# Mutations in a minibinder against a gammaproteobacterial glutathione transferase

The target is a glutathione transferase from Gammaproteobacteria, and the sequence shown may represent one domain of it. The site spans helices and adjoining loops, where glutamates and arginines lie among aromatic and small nonpolar side chains.

Target sequence: MSEPAITLWSDNEYFSPYVLSAYVALHEKALPFTLKTVDLASGAQHGAGWPGFRLTQRVPSLEIDGFMLSESSAIAEYLDERFAPPEWERLYPHDRENRARARQVQAWLRSDLLPIREARSTDVVFAGAKKAPLTAAGQASADKLFAIAGELLAHGKPNLFGEWCIADVDLALMLNRLVMHGDPVPERLAEYATFQWQRSSVQRYVALSAKRAG

Starting design, a 65-residue minibinder: MKKWKISAGDYARLKRLRDRYEKSFERKLKELIEAGRYEEIYEEFGNDYINYLLLKEELKLYNVE

Backbone model:
Amino acid sequence: MSEPAITLWSDNEYFSPYVLSAYVALHEKALPFTLKTVDLASGAQHGAGWPGFRLTQRVPSLEIDGFMLSESSAIAEYLDERFAPPEWERLYPHDRENRARARQVQAWLRSDLLPIREARSTDVVFAGAKKAPLTAAGQASADKLFAIAGELLAHGKPNLFGEWCIADVDLALMLNRLVMHGDPVPERLAEYATFQWQRSSVQRYVALSAKRAG
Amino acid sequence: MKKWKISAGDYARLKRLRDRYEKSFERKLKELIEAGRYEEIYEEFGNDYINYLLLKEELKLYNVE
Repeated sequence: MSEPAITLWSDNEYFSPYVLSAYVALHEKALPFTLKTVDLASGAQHGAGWPGFRLTQRVPSLEIDGFMLSESSAIAEYLDERFAPPEWERLYPHDRENRARARQVQAWLRSDLLPIREARSTDVVFAGAKKAPLTAAGQASADKLFAIAGELLAHGKPNLFGEWCIADVDLALMLNRLVMHGDPVPERLAEYATFQWQRSSVQRYVALSAKRAG
Repeated sequence: MKKWKISAGDYARLKRLRDRYEKSFERKLKELIEAGRYEEIYEEFGNDYINYLLLKEELKLYNVE
């Protein structure tokens, strides 16, 4: 069976949390791919010569055998459908309700918690950046994250849904914006974020980002 | 050194990924040797070998529940 030709397009700094998510998905599927970059600082993503121009002009963008797709969660869903379990490892829970909740978590992290995402940009996670103390809005956003993640993880296990899924990476990234900055985080959530962050597929991206930042 | 608790299912998943990368690396290495492309082996290890090594080391961090 011939292997598909896969390209993942990233920012050239490797600071994108959504590129991280797609990168992890490809490694968790054991799918070979070429990693290419686009210079976001120069605005190259807006150039008609870039393959992602006619999609959303954002990273990540996936190219697979001529098919172009953007949005990290759409990419993960596509990979789970095209490279389906049990022949390939799953990205989303098998249980229908757990799978729906995984999608909910991914969507929530993208649509909410802006004060955290602004106050603790991903250079905190990938380059050790130090930021000002959280504003009142930042702290209220963090408290919301802790309450909801705490409910989701109340069972005390190291995964959201009993088995690893792609939403664990996305939630761990959000928590690590605070944990790696040294903000107070409930101990169990900090342990969850640290546990999830040590995963080999995540650490591959971390190492790639560290090389570019230094 | 702290050892993390992991479910038997997640541990088995990581073992299957490790083995899959090992098999892929062995195949690619055989192909390079058969083609006489030894410089490509020396210039960098393949992605699959790195993933195999990382998964091998990661698995040592876990106590299976």

All structures and binding outcomes described here are computed, with no experimental measurement behind them. Each mutant is made from and compared with the working design, the best sequence up to that point. Mutations always refer to the binder.

## R20Y and Y21S

Both mutations fall in the binder's first helix. Arg20 rests against target Ala30 and Trp88 and hydrogen-bonds to the Glu87 backbone, while binder Tyr21 hydrogen-bonds to target His27 and touches Ala30. The mutant is predicted to bind far more weakly, and no reliable complex emerges. Tyrosine may not reproduce arginine's backbone bond, and serine is probably too short to replace a ring, but their effects cannot be separated.

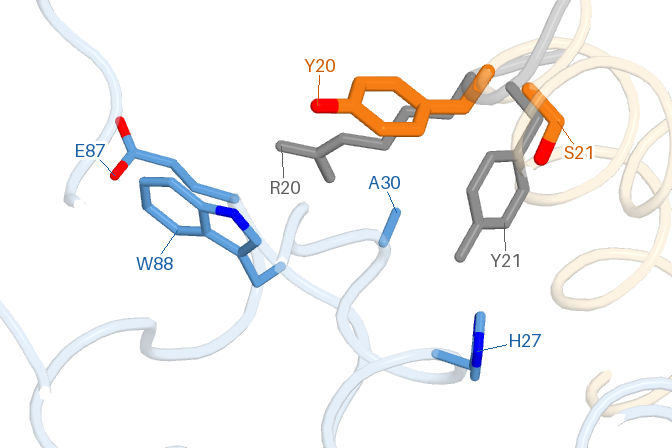
R20Y and Y21S overlaid on the working design's pose, with old side chains in gray, new ones in orange, and target His27, Ala30, Glu87 and Trp88 in blue. Throughout, dashed lines are the polar contacts of just the one model drawn; the text counts only contacts that most of the models share.

## E58T

Glu58, in the binder's second helix, lies against target Arg199 and hydrogen-bonds to the backbone and side chain of Ser200. Threonine is predicted to diminish binding. The binder's placement becomes uncertain, perhaps because a short, neutral side chain cannot supply the same bonds.

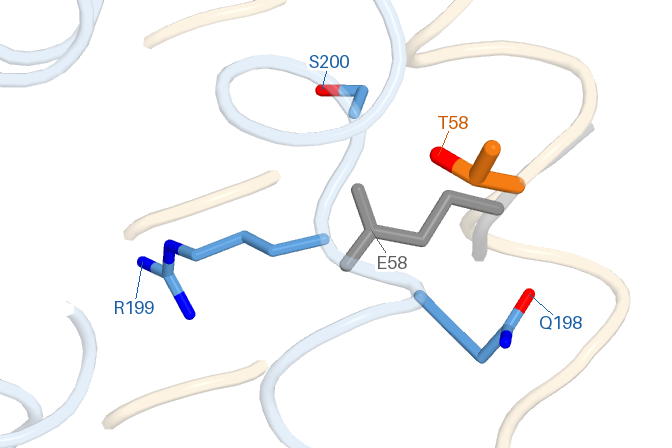
E58T beside target Gln198, Arg199 and Ser200.

## W4L

Trp4, on the binder's first strand, covers target Glu191, Thr194, Phe195 and Gln198, and hydrogen-bonds to Gln198. Leucine brings a large predicted loss, with no dependable bound arrangement. Hydrophobicity alone seems insufficient, as leucine lacks the indole's broad face and hydrogen-bond donor.

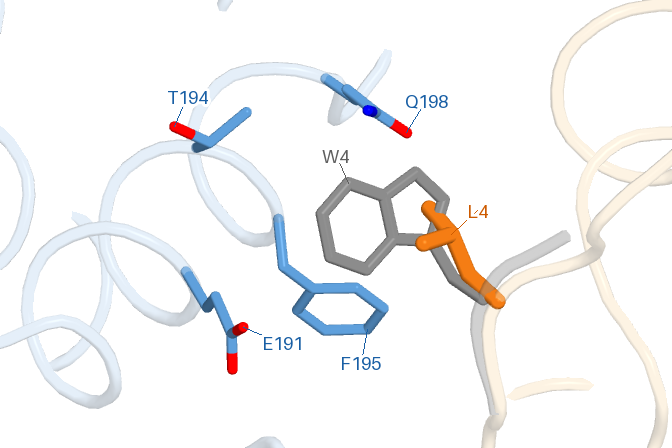
W4L with target Glu191, Thr194, Phe195 and Gln198.

## R13K

From the first helix, binder Arg13 forms salt bridges with target Glu28 and Glu89, leans on Trp164 and hydrogen-bonds to the Arg90 backbone, close to the like-charged Arg199. With lysine, predicted affinity decreases sharply, and the binder cannot be placed reliably. Because the charge is preserved, the site probably depends on the reach and flat, multidirectional bonding of arginine's guanidinium group.

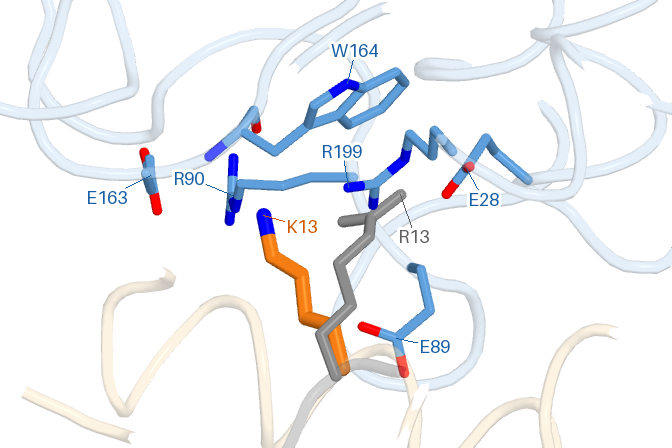
R13K overlaid on the working design's pose, among target Glu28, Glu89, Arg90, Glu163, Trp164 and Arg199.

## R13F and L54K

This mutant replaces Arg13, the partner of target Glu28 and Glu89, along with the binder's second-helix Leu54, which contacts target Arg204 and bonds through its own backbone to Ser200. It is predicted to bind much worse and yields no trustworthy interface. Phenylalanine cannot form salt bridges, and lysine would put a positive charge near target Arg204, so either could contribute.

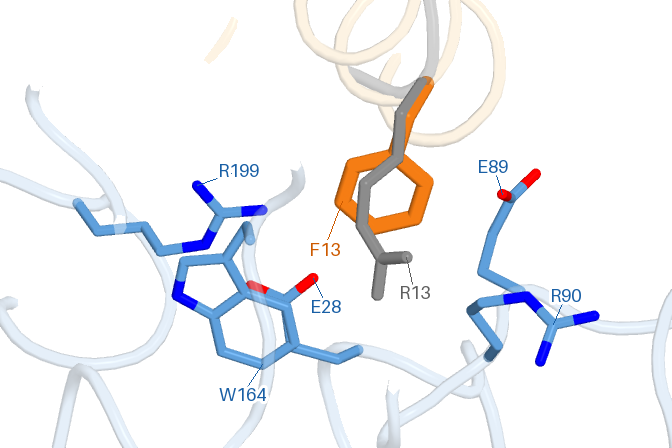
R13F superimposed on the working design's pose, with target Glu28, Glu89, Arg90, Trp164 and Arg199.

## S24R

Ser24, in the binder's first helix, makes no persistent contact with the target. Arginine here is predicted to boost binding greatly. It hydrogen-bonds to the backbone of target Ala30 and lies against Pro32, although binder Lys2 loses its salt bridge to target Glu191. The longer side chain probably helps by reaching a loop that serine cannot. S24R enters the working design.

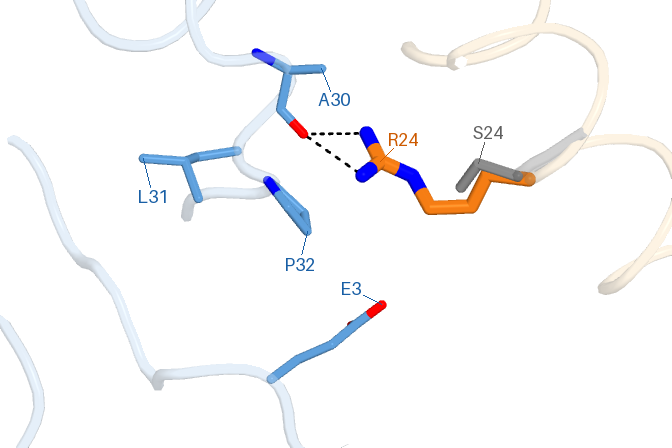
S24R near target Glu3, Ala30, Leu31 and Pro32.

## W4Q

Binder Trp4 now rests on target Thr194, Phe195 and Gln198, still hydrogen-bonding to the last. The glutamine mutant is predicted to bind much more weakly. Only the contact with target Phe195 survives, suggesting, as with leucine, that this helical surface needs a broad ring.

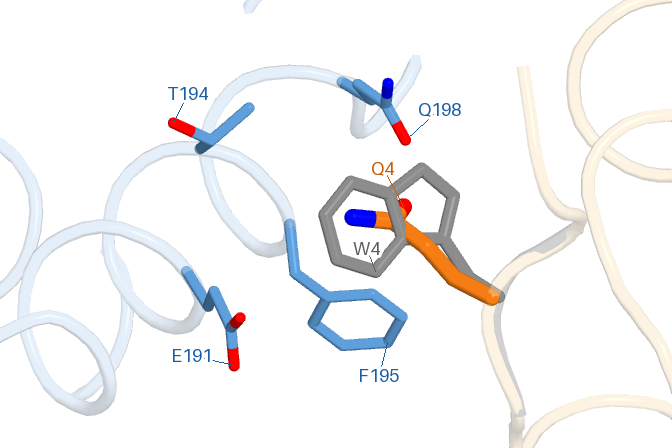
W4Q beside target Glu191, Thr194, Phe195 and Gln198.

## N47D

Asn47, in the binder's second helix, hydrogen-bonds to target Arg204. Substituting aspartate gives a predicted loss. Yet the new residue makes a salt bridge and a backbone hydrogen bond with that arginine, and binder Lys2 regains target Glu191. These contacts do not explain the result, although the cost of stripping water from a carboxylate may contribute.

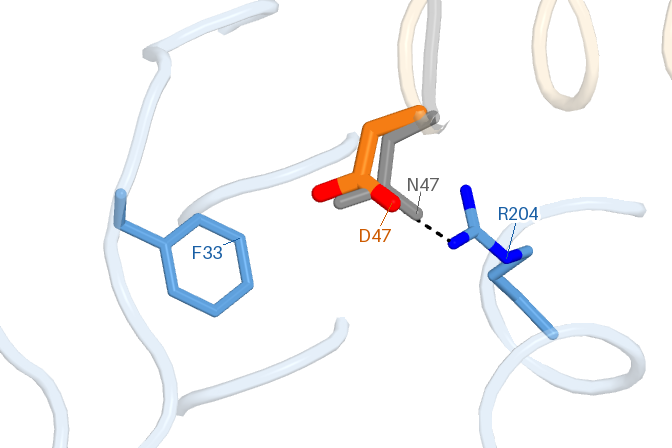
N47D with target Phe33 and Arg204.

## R20K

Binder Arg20 spans target Ala30 and Trp88 while bonding to the Glu87 backbone. Predicted affinity decreases with lysine. The contacts with target Ala30 and Glu87 persist, but the one with Trp88 disappears, suggesting that a flat guanidinium suits the indole better than an amine does.

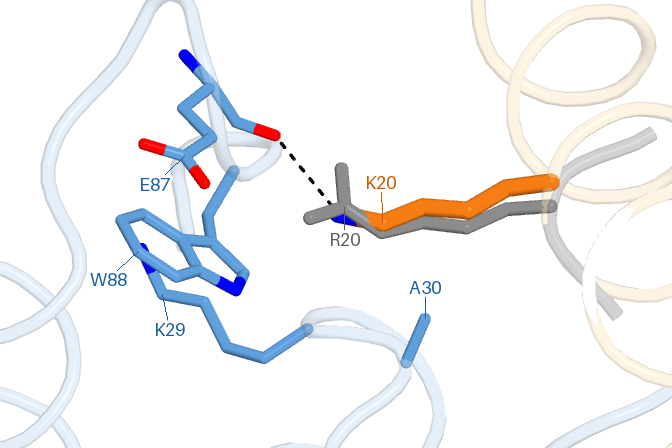
R20K among target Lys29, Ala30, Glu87 and Trp88.

## E44V

Glu44 sits in the binder's second helix and has no stable target partner. The valine mutant is predicted to bind more tightly. Valine also lacks lasting target contacts, so the interface offers no direct explanation, though an effect on the binder's charge or conformation is possible. E44V joins S24R in the working design.

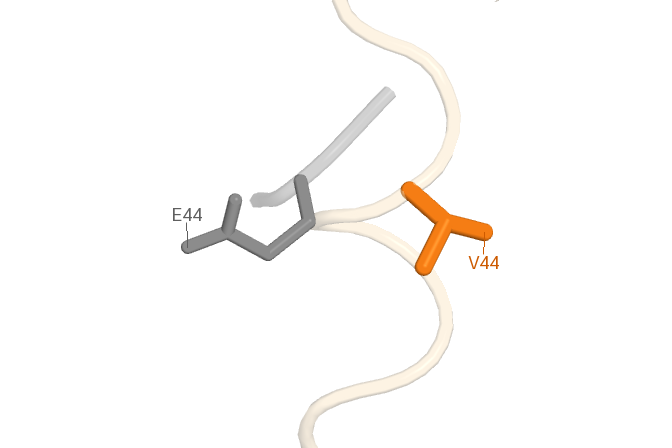
E44V, with no target residue near enough to be drawn.

## F45T and L54M

In the binder's second helix, Phe45 does not consistently touch the target, whereas Leu54 meets target Ser200 and Arg204. Together the mutations produce a predicted gain. Binder Thr45 remains without a steady partner, while Met54 keeps leucine's contacts and adds target Gln203. A like-charge approach between binder Asp10 and target Glu163 also disappears. Flexible methionine may fit this surface better, but neither mutation is tested alone. Both are carried forward.

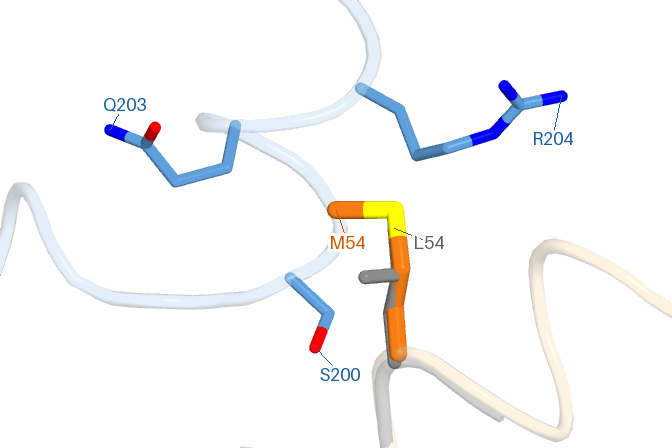
L54M against target Ser200, Gln203 and Arg204.

## R20N and E58H

Binder Arg20 engages target Ala30, Glu87 and Trp88, and binder Glu58 engages target Arg199 and Ser200. Replacing both is predicted to diminish binding. Asn20 only grazes target Ala30, and His58 touches target Ser200 and Gln203 without glutamate's hydrogen bonds. Binder Asp10 also loses contact with target Glu163, and binder Met54 its backbone bond to target Ser200. Lost hydrogen bonds at either mutated position may be responsible.

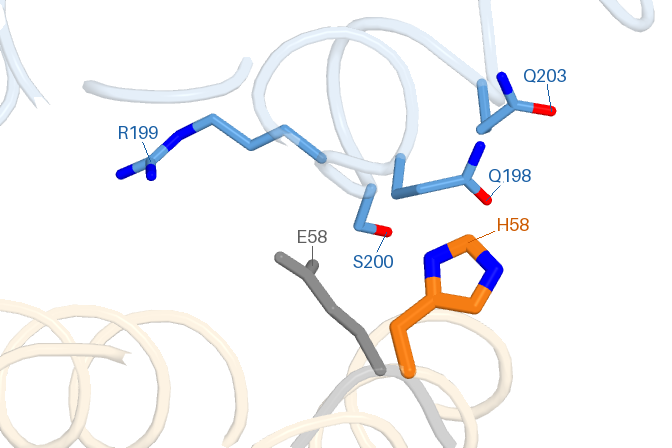
E58H with target Gln198, Arg199, Ser200 and Gln203.

## R13E and R24I

Binder Arg13 pairs with target Glu28 and Glu89, while binder Arg24 reaches target Ala30 and Pro32. The predicted loss for this mutant is large, and its bound position is unresolved. Glutamate would likely be repelled by the acidic pair, and isoleucine's side chain cannot hydrogen-bond to the loop, though the share of each is unknown.

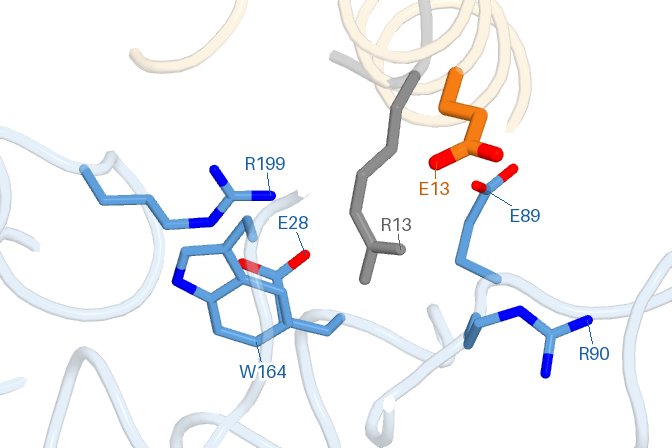
R13E among target Glu28, Glu89, Arg90, Trp164 and Arg199.

## D10V

Asp10, in the binder's first helix, hydrogen-bonds to target Asn159 and the Trp164 backbone and touches Glu163. With valine, the design is predicted to bind far worse. No credible complex results, plausibly because a nonpolar side chain leaves these polar groups without a partner.

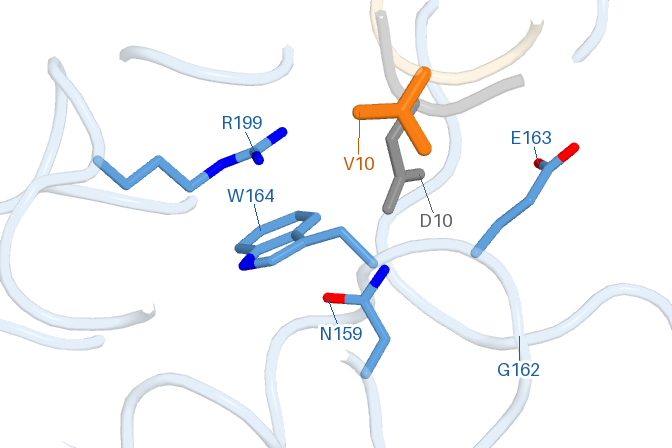
D10V near target Asn159, Gly162, Glu163, Trp164 and Arg199.

## W4Q and Y21W

In the working design, Trp4 lies on target Thr194 and Phe195, and binder Tyr21 contacts target His27 and Ala30, bonding to the His27 backbone. The mutant is predicted to bind more weakly. Gln4 touches target Phe195 and hydrogen-bonds to Gln198, while binder Trp21 leaves target His27 and covers Ala30, Leu31 and Pro32. Elsewhere, binder Leu17 trades target Ala30 for Glu89, binder Arg24 gains a salt bridge to target Glu3, and binder Asp10 parts from target Glu163. The new contacts apparently do not offset those lost. The loss is milder than for W4Q alone, but the backgrounds differ, so Y21W cannot be credited.

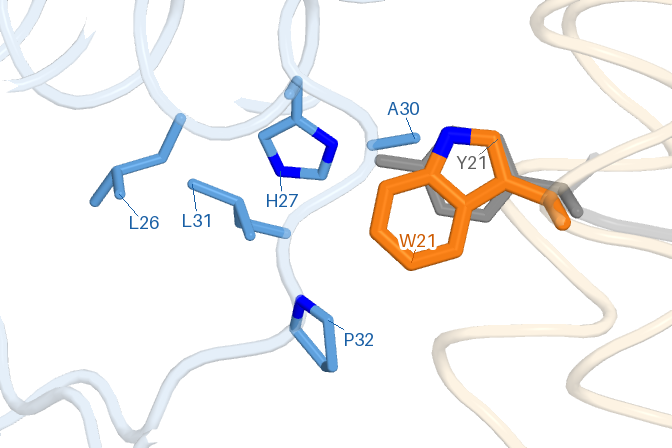
Y21W beside target Leu26, His27, Ala30, Leu31 and Pro32.

## The design carrying S24R, E44V, F45T and L54M

The best design of the series combines these four mutations. It is predicted to bind far more tightly than the starting design, and its interface is modelled with confidence.

Final sequence: MKKWKISAGDYARLKRLRDRYEKRFERKLKELIEAGRYEEIYEVTGNDYINYLMLKEELKLYNVE

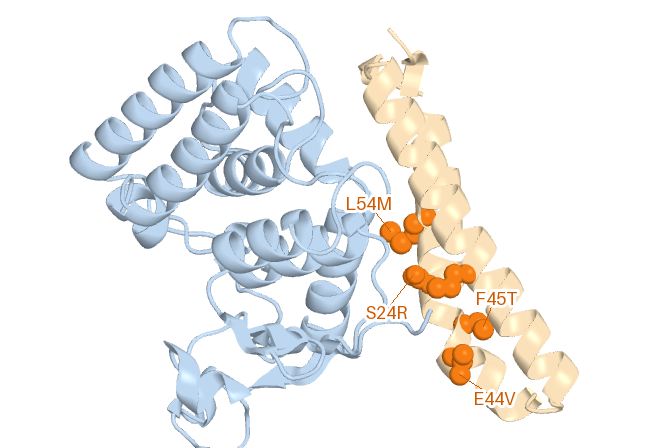
The whole final complex, with the target in pale blue, the binder in pale orange and the side chains that differ from the start as orange spheres.

Against this target, the predictions favor a first helix presenting arginines: at position 13 for target Glu28 and Glu89, at 20 for target Glu87 and Trp88, and at 24 for target Ala30 and Pro32. They also favor a broad tryptophan at 4 and hydrogen-bonding carboxylates at 10 and 58. Tyrosine at 21, threonine at 45 and methionine at 54 are supported only by paired mutations, while valine at 44 is preferred without any steady target contact.

The predictions disfavor lysine as a stand-in for arginine at binder positions 13 and 20, smaller side chains at 4, and replacements that remove the hydrogen bonds at 10 or 58. At 47 they prefer neutral asparagine to aspartate, so an added salt bridge is not in itself a reason to expect tighter binding.